# Tuning a nanobody against a helix-turn-helix regulator

The target was a helix-turn-helix transcriptional regulator from Bacilli, possibly just one domain of it. The site was largely helical, with polar and charged side chains around a small hydrophobic patch. All structures and binding effects described here were computed, and none was measured.

Target sequence: MSKAFNRLKGLRAEREMTQADMAQLLGMTTATYRRKENGQRSFTLQDVAKAQQVLGIDPQYYFFYKFSNRTVTSDEQPA

Starting nanobody: QVQLQESGGGLVQAGGSLRLSCAASGNTFSINAMGWYRQAPGKEREFVAAITSSGRTSYADSVKGRFTISRDNAKNTVYLQMNSLKPEDTAVYYCASINLDYWGQGTQVTVSS

Predicted starting complex, target first:
């Protein structure tokens, strides 16, 4: 699997946003965003939460899919 | 060092409109994304809208189609045009830089049914 977050690149293209626009919306420098988008630096959970809040996007589709071989376990059905 | 000051809040009937303004002092306004957040009594502050320095916008689902964020970089001011207001829009509205280093004091918006 590619290290890059290609689904975020697709989102940027669809919304006509640069890496600078994305960085501004996520509260980081453009250089930091570029490294994270290219898989050279990790997104934090805070980054993912900000993206969900500000961009309205599904974390599973845009971030967590890269780890889709994880087994879903006992955290379902909190009541 | 940036100071943000909101204005334009008030009491309005459901279906009405208000325009909020946020004046920034300081020299970093034009390079930051700016946004609006709101907090109703007893609830956590929630995201409403953001605009990047290039003019790209993003909105919370609850306000899409009703609210419009804009900016005037010459005046260091960001605006929120709120149309088709509903009682659930009642809150204190805060202007902020999206990196959350700077927040305004808030302006009350009250929408009566």
């Amino acid at each position: 699997m590619s290290k890059a977050f290609n689904r975020l690149k697709g989102l940027r293209a669809e919304r006509e946003m640069t890496q600078a626009d994305m960085a501004q919306l996520l509260g980081m420098t453009t250089a930091t965003y570029r490294r994270k988008e290219n898989g050279q630096r990790s997104f934090t959970l805070q980054d993912v939460a900000k993206a969900q809040q500000v961009l309205g996007i599904d974390p599973q589709y845009y971030f967590f899919y890269k780890f889709s071989n994880r087994t879903v376990t006992s955290d379902e059905q909190p009541a | 060092q940036v100071q943000l000051q909101e204005s334009g809040g008030g009491l309005v009937q459901a279906g009405g409109s208000l325009r909020l303004s946020c004046a920034a002092s300081g020299n970093t306004f034009s390079i930051n994304a700016m946004g609006w957040y709101r907090q109703a009594p007893g609830k956590e502050r929630e995201f409403v809208a953001a605009i990047t320095s290039s003019g790209r916008t993003s909105y919370a689902d609850s306000v899409k189609g009703r609210f419009t964020i804009s900016r005037d970089n010459a005046k260091n001011t960001v605006y929120l045009q709120m149309n088709s207001l509903k009682p659930e829009d009642t809150a204190v509205y805060y202007c902020a830089s999206i990196n959350l280093d700077y927040w305004g004091q808030g302006t009350q918006v009250t929408v009566s049914s």

Numbering runs sequentially along each chain, without an antibody scheme. In the starting model, the nanobody's CDR2 lay against target E16, M17, D21, Q24 and L25 and reached V54. CDR1 met target Q24, CDR3 met L25 and K50, and framework residues Y37 and F47 covered target K50, Q53 and V54. Each variant carried two nanobody mutations and was compared with the parent, the best design up to that point.

## 1. A50I and T57M

In CDR2, A became I at position 50 and T became M at 57. The alanine had grazed target L25 and V54, the threonine M17. Relative to the parent, the pair seemed to strongly disfavor complex formation in the model. I50 rested on target L25 and M57 brushed R15, but the pose shifted: nanobody Y37 and F47 traded their original contacts for others. Added bulk may have pushed the framework out of register.

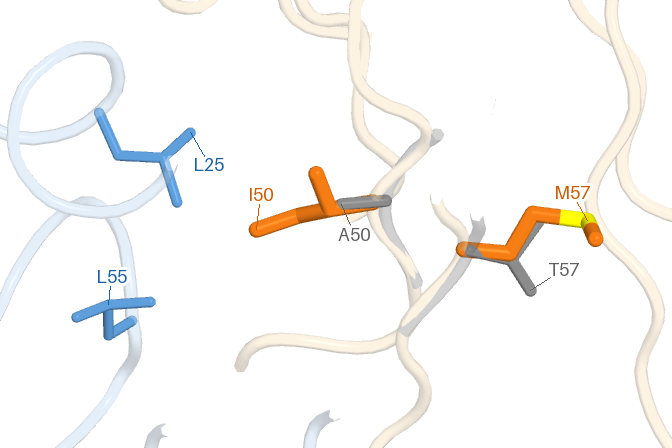
A50I and T57M near target L25 and L55, with the old binder overlaid on the new pose, old side chains gray, new ones orange and target residues blue. Here and below, any dashes link polar atoms that lie close in one sampled model; the text follows the consensus of the predictions, so the two can differ.

## 2. S58K and N99R

S to K at position 58 replaced a hydrogen-bond partner of the target's V54 backbone, and N to R at 99 replaced a CDR3 residue skimming target G27. Predicted binding appeared severely compromised. No reliable pose emerged, though lysine is probably too long to reproduce serine's short bond.

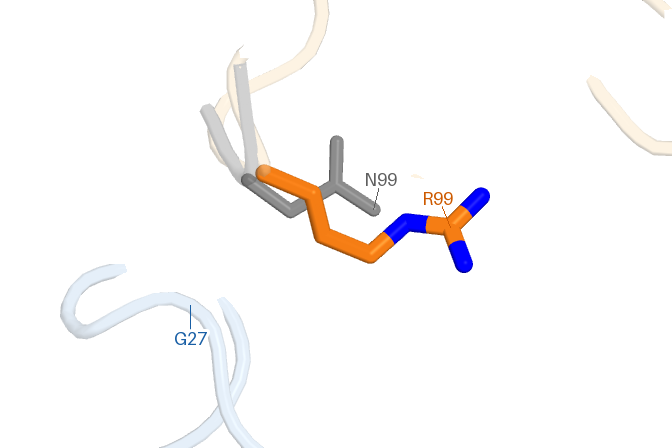
N99R near target G27, overlaid on the parent's pose.

## 3. S53D and S54N

S went to D at position 53 and to N at 54. These CDR2 serines had hydrogen-bonded to target Q24 and D21, respectively. The computed call was much worse, with the nanobody's placement uncertain. A new carboxylate near target D21 may have been repelled.

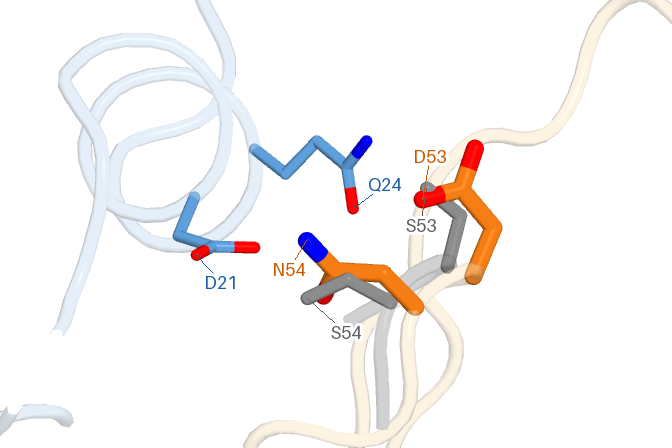
S53D and S54N near target D21 and Q24, overlaid on the parent's pose.

## 4. S54K and S58P

S to K at position 54 and S to P at 58 removed the hydroxyls bonded to target D21 and the V54 backbone. Predicted affinity turned out far lower, and docking was unresolved. Lysine complements aspartate in charge but may not have fitted, while proline cannot donate a hydrogen bond.

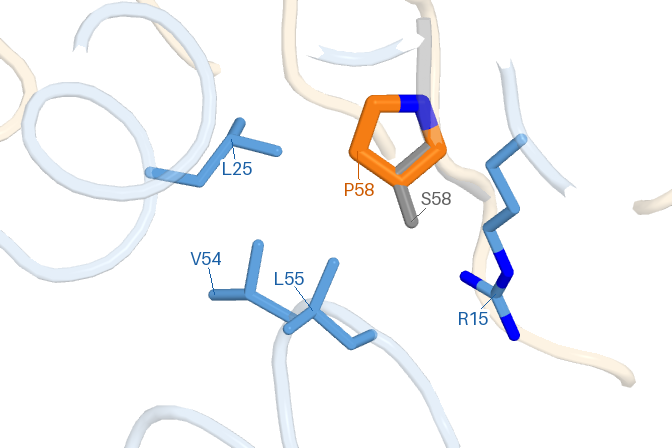
S58P near target R15, L25, V54 and L55, overlaid on the parent's pose.

## 5. R56A and S58D

R became A at position 56 and S became D at 58. The arginine had formed a salt bridge and a backbone hydrogen bond with target E16 while lying along M17 and D21; the serine had bonded to target V54. Modelled complex formation seemed heavily disfavored, with no dependable geometry. Losing a positive charge and adding a negative one probably suited this acidic edge poorly.

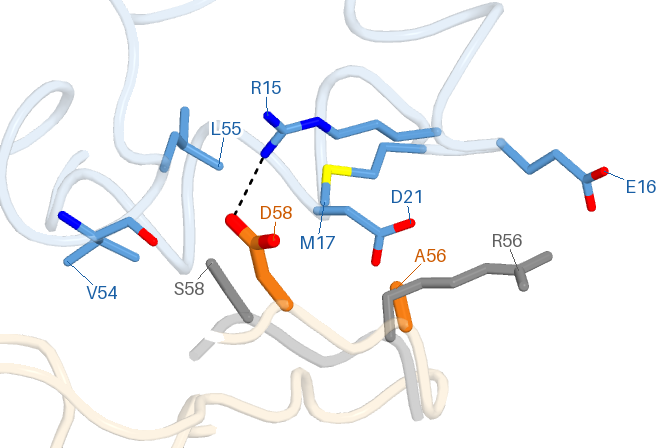
R56A and S58D with target R15, E16, M17, D21, V54 and L55.

## 6. A33I and S54D

A to I at position 33 enlarged a CDR1 residue resting on target Q24, and S to D at 54 changed a partner of target D21. The pair appeared to compromise predicted binding badly. The pose was indeterminate, but facing carboxylates and crowding at Q24 were both plausible causes.

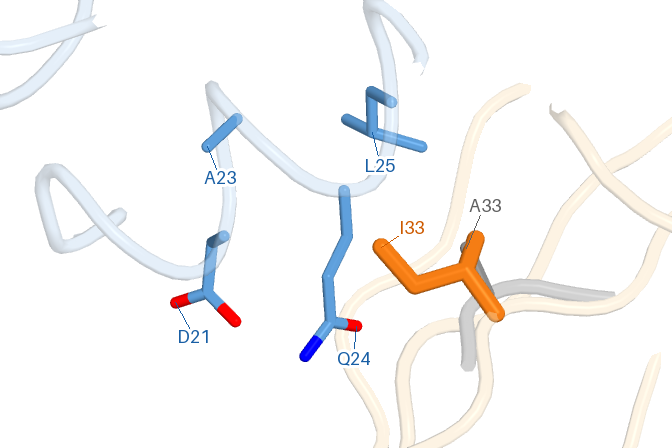
A33I near target D21, Q24 and L25, overlaid on the parent's pose.

## 7. N32R and T52K

N went to R at position 32, which had grazed target Q24, and T to K at 52, which had bonded to target D21 and nestled against L25. The prediction was much worse, without a credible arrangement. Threonine offers a hydroxyl and a methyl at short range, a combination lysine probably could not replace.

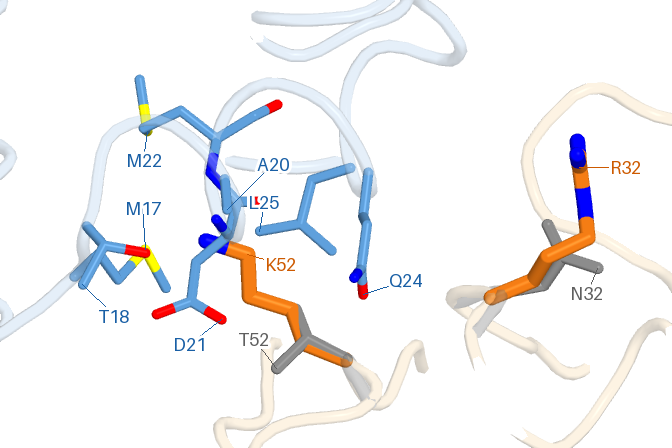
T52K and N32R near target D21, Q24 and L25, overlaid on the parent's pose.

## 8. A33V and I98M

A became V at position 33, beside target Q24, and I became M at 98. That CDR3 isoleucine had leaned on target L25 and bonded through its backbone to K50. Expected affinity turned out far lower, and the nanobody could not be placed reliably. Both mutations preserved hydrophobicity, so shape was the likelier problem.

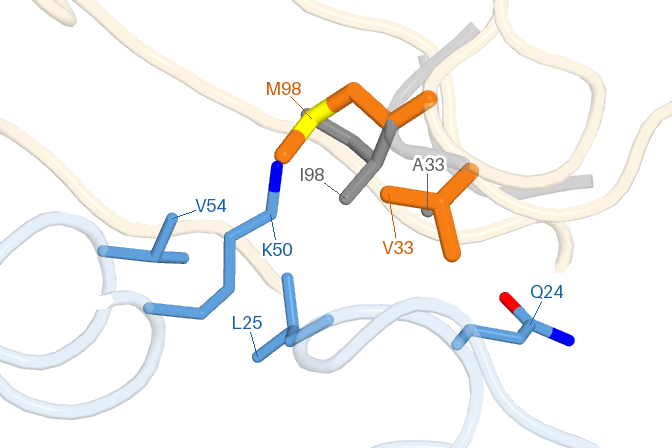
I98M and A33V near target Q24, L25, K50 and V54, overlaid on the parent's pose.

## 9. R56Q and I98N

R to Q at position 56 neutralized the partner of target E16, and I to N at 98 made a neighbor of target L25 polar. Against the parent, predicted association seemed strongly disfavored. No clear pose remained, perhaps because amides could supply neither the salt bridge nor the hydrophobic cover.

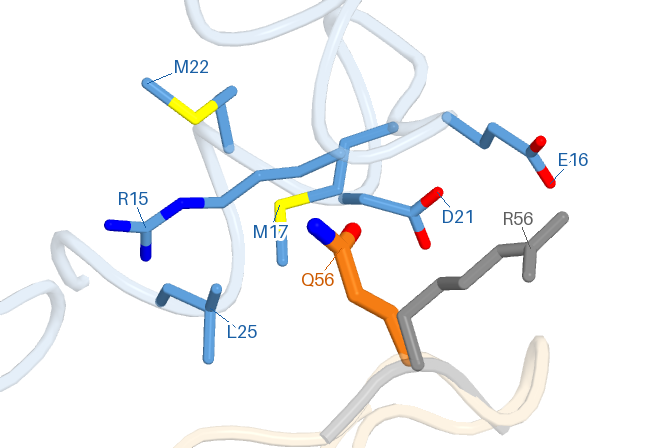
R56Q near target E16, M17 and D21, overlaid on the parent's pose.

## 10. T52R and R56H

T went to R at position 52, against target D21 and L25, and R to H at 56, against E16, M17 and D21. Computed binding appeared greatly weakened, and the geometry was uncertain. Moving the arginine along the loop did not preserve the interface, suggesting that placement mattered beyond net charge.

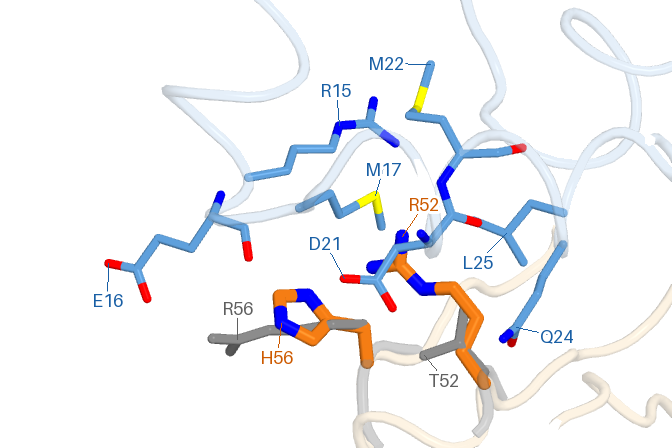
T52R and R56H near target E16, M17, D21 and L25, overlaid on the parent's pose.

## 11. S54Y and I98Y

Y replaced both S at position 54, bonded to target D21, and I at 98, resting on target L25. The modelled verdict was much worse. There was no trustworthy pose to inspect, but either ring may have been too large.

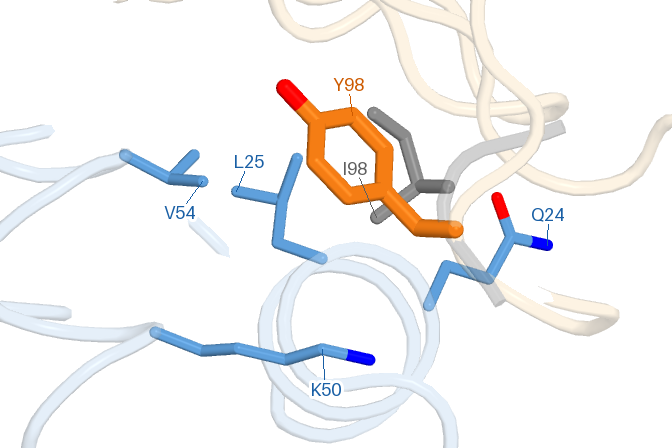
I98Y with target Q24, L25, K50 and V54.

## 12. N32R and I98M

N to R at position 32, near target Q24, was now paired with I to M at 98, on target L25. Predicted affinity turned out about unchanged, and the parent was kept. R32 and T52 of the nanobody settled against target Q24. M98 kept the backbone bond to target K50 but moved from L25 to V54, and nanobody Y37 lost its bond to K50. That this pair was tolerated cast suspicion on T52K and A33V in variants 7 and 8, although neither was tested alone.

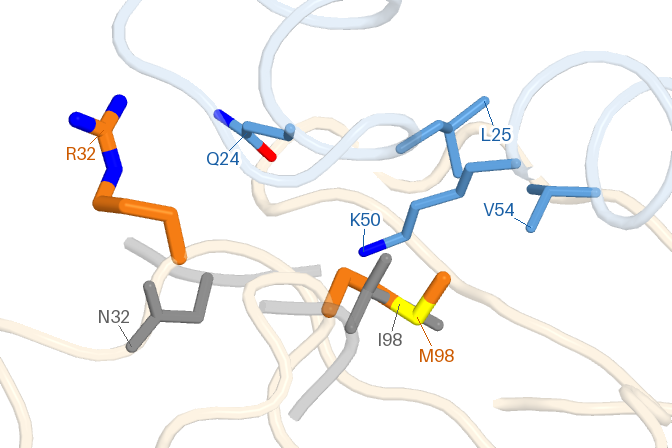
I98M and N32R with target Q24, L25, K50 and V54.

## 13. R56L and S58I

R became L at position 56 and S became I at 58, replacing polar links to target E16 and the V54 backbone. The mutations seemed to disfavor complex formation in the prediction. L56 still lay against target M17 and D21, and I58 reached L25, but the salt bridge and hydrogen bonds were gone. Hydrophobic contact apparently could not repay them.

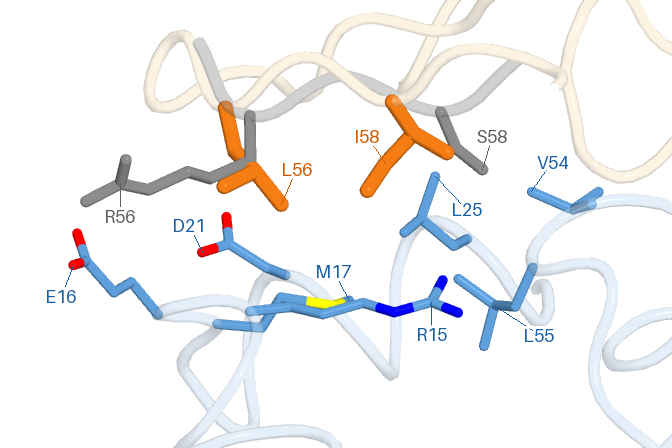
R56L and S58I with target E16, M17, D21, L25 and V54.

## 14. I31V and N99T

I went to V at position 31 and N to T at 99, residues that had only skimmed target Q24 and G27, respectively. The pair appeared to boost predicted binding and was carried forward. V31 remained marginal, whereas T99 lay against target Q24 and bonded to its backbone. Nanobody Y37 switched from target K50 to Q53, gaining both a hydrogen bond and close contact there. The threonine's new contacts offered a likely explanation, though its effect was not isolated.

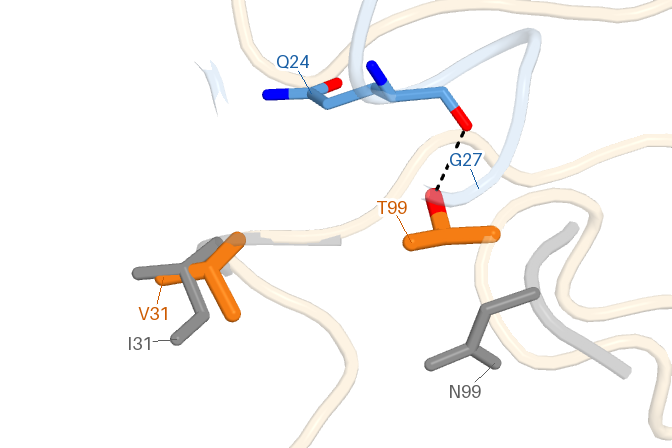
N99T and I31V with target Q24 and G27.

## 15. S58L and T99R

S to L at position 58 and T to R at 99 replaced residues bonded to the target backbone at V54 and Q24. The computed call against the new parent was much worse, with no settled pose. Both sites probably preferred a short hydroxyl-bearing side chain.

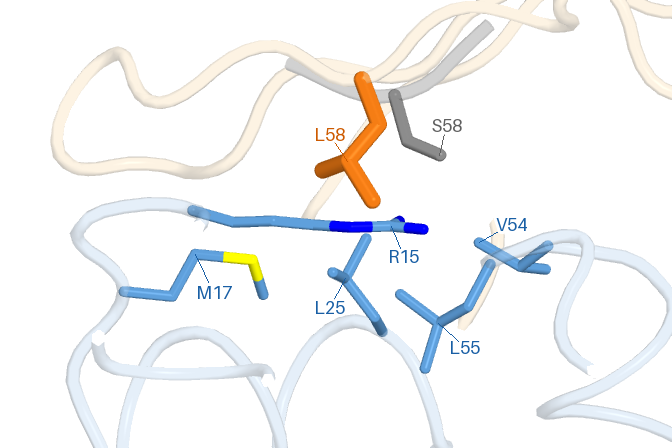
S58L with target R15, M17, L25, V54 and L55.

## 16. R56H and T99D

R became H at position 56, the partner of target E16, and T became D at 99, the partner of target Q24. Modelled affinity turned out lower. H56 bonded to the target's R15 backbone and touched M17 but made no salt bridge, while D99 merely brushed G27. A new contact between nanobody T52 and target Q24 apparently did not offset these losses.

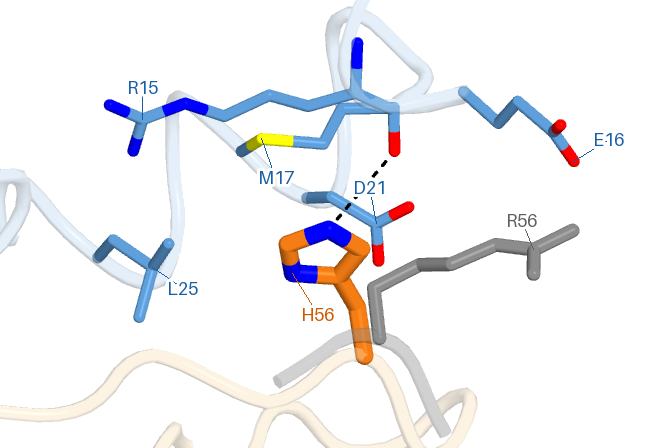
R56H with target R15, E16, M17, D21 and L25.

## 17. V31R and T57N

V went to R at position 31 and T to N at 57, both in only glancing contact, with target Q24 and M17 respectively. Relative to the parent, the pair seemed to favor predicted complex formation, and it became the new parent. R31 bonded to target Q24 through its own backbone, while N57 stayed peripheral. Since that bond does not require arginine, the contacts explained the gain only partly.

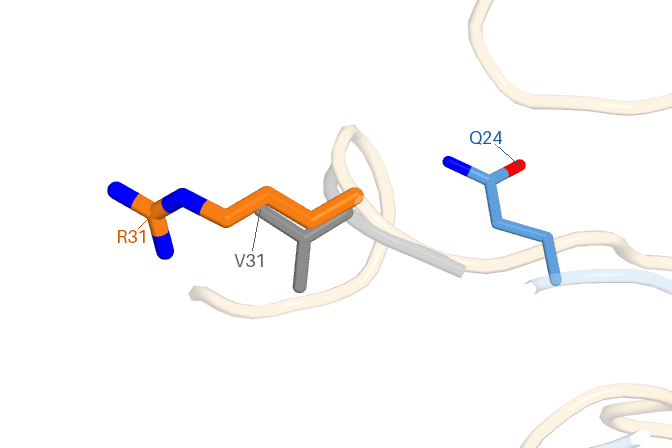
V31R with target Q24.

## 18. I98H and T99F

I to H at position 98 and T to F at 99 changed the CDR3 residues on target L25 and Q24. Expected binding appeared severely compromised. H98 bonded to the target's L25 backbone and met V54, and F99 lay on G27. However, the former bonds to target K50 and Q24 vanished, as did nanobody Y37's hold on Q53. The rings may have been too bulky to seat the loop as before.

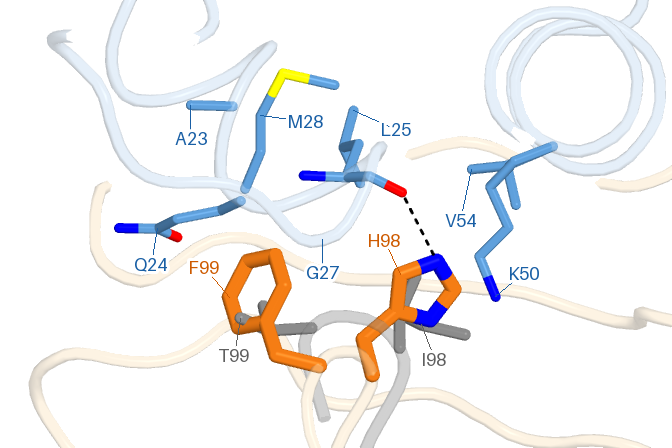
I98H and T99F with target Q24, L25, G27, K50 and V54.

## 19. R31T and T52L

R became T at position 31, whose backbone had bonded to target Q24, and T became L at 52, against target D21 and L25. The prediction was far worse, and the pose was ambiguous. Leucine might suit L25, but it has no hydroxyl for D21, a plausible source of the loss.

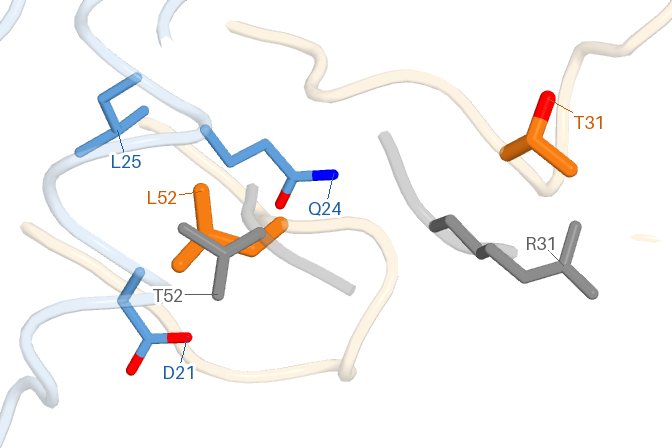
T52L and R31T near target D21, Q24 and L25, overlaid on the parent's pose.

## The resulting design and what the target wants

The best design was variant 17, carrying I31R, T57N and N99T relative to the start. Its predicted binding was far better than the starting nanobody's, with a confidently modelled interface.

Final nanobody: QVQLQESGGGLVQAGGSLRLSCAASGNTFSRNAMGWYRQAPGKEREFVAAITSSGRNSYADSVKGRFTISRDNAKNTVYLQMNSLKPEDTAVYYCASITLDYWGQGTQVTVSS

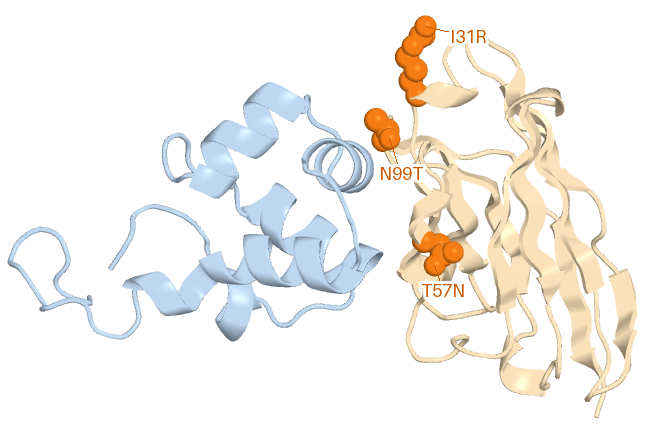
The final complex, with the target pale blue, the nanobody pale orange and side chains that differ from the start shown as orange spheres.

The predictions favored short hydroxyl-bearing side chains in CDR2: T52 and S54 for target D21, S53 for Q24, and S58 for the V54 backbone. They also favored arginine at 56, able to lie along target M17 and pair with E16. Target Q24 was further held by nanobody T99 and the backbone of R31.

Around the hydrophobic patch, the models preferred small alanines at nanobody positions 33 and 50 and an aliphatic residue at 98, with methionine tolerated there in one pairing. In the final model, framework Y37 and F47 covered target Q53 and V54, and nanobody D101 formed a salt bridge with target K50.

Because mutations came in pairs, individual preferences remained inferences. Still, the predictions argued against acids near target D21, rings at nanobody 98 and 99, long side chains in place of the CDR2 hydroxyls, and giving up R56. They favored preserving that polar core and adding hydrogen bonds from positions that had scarcely reached the target.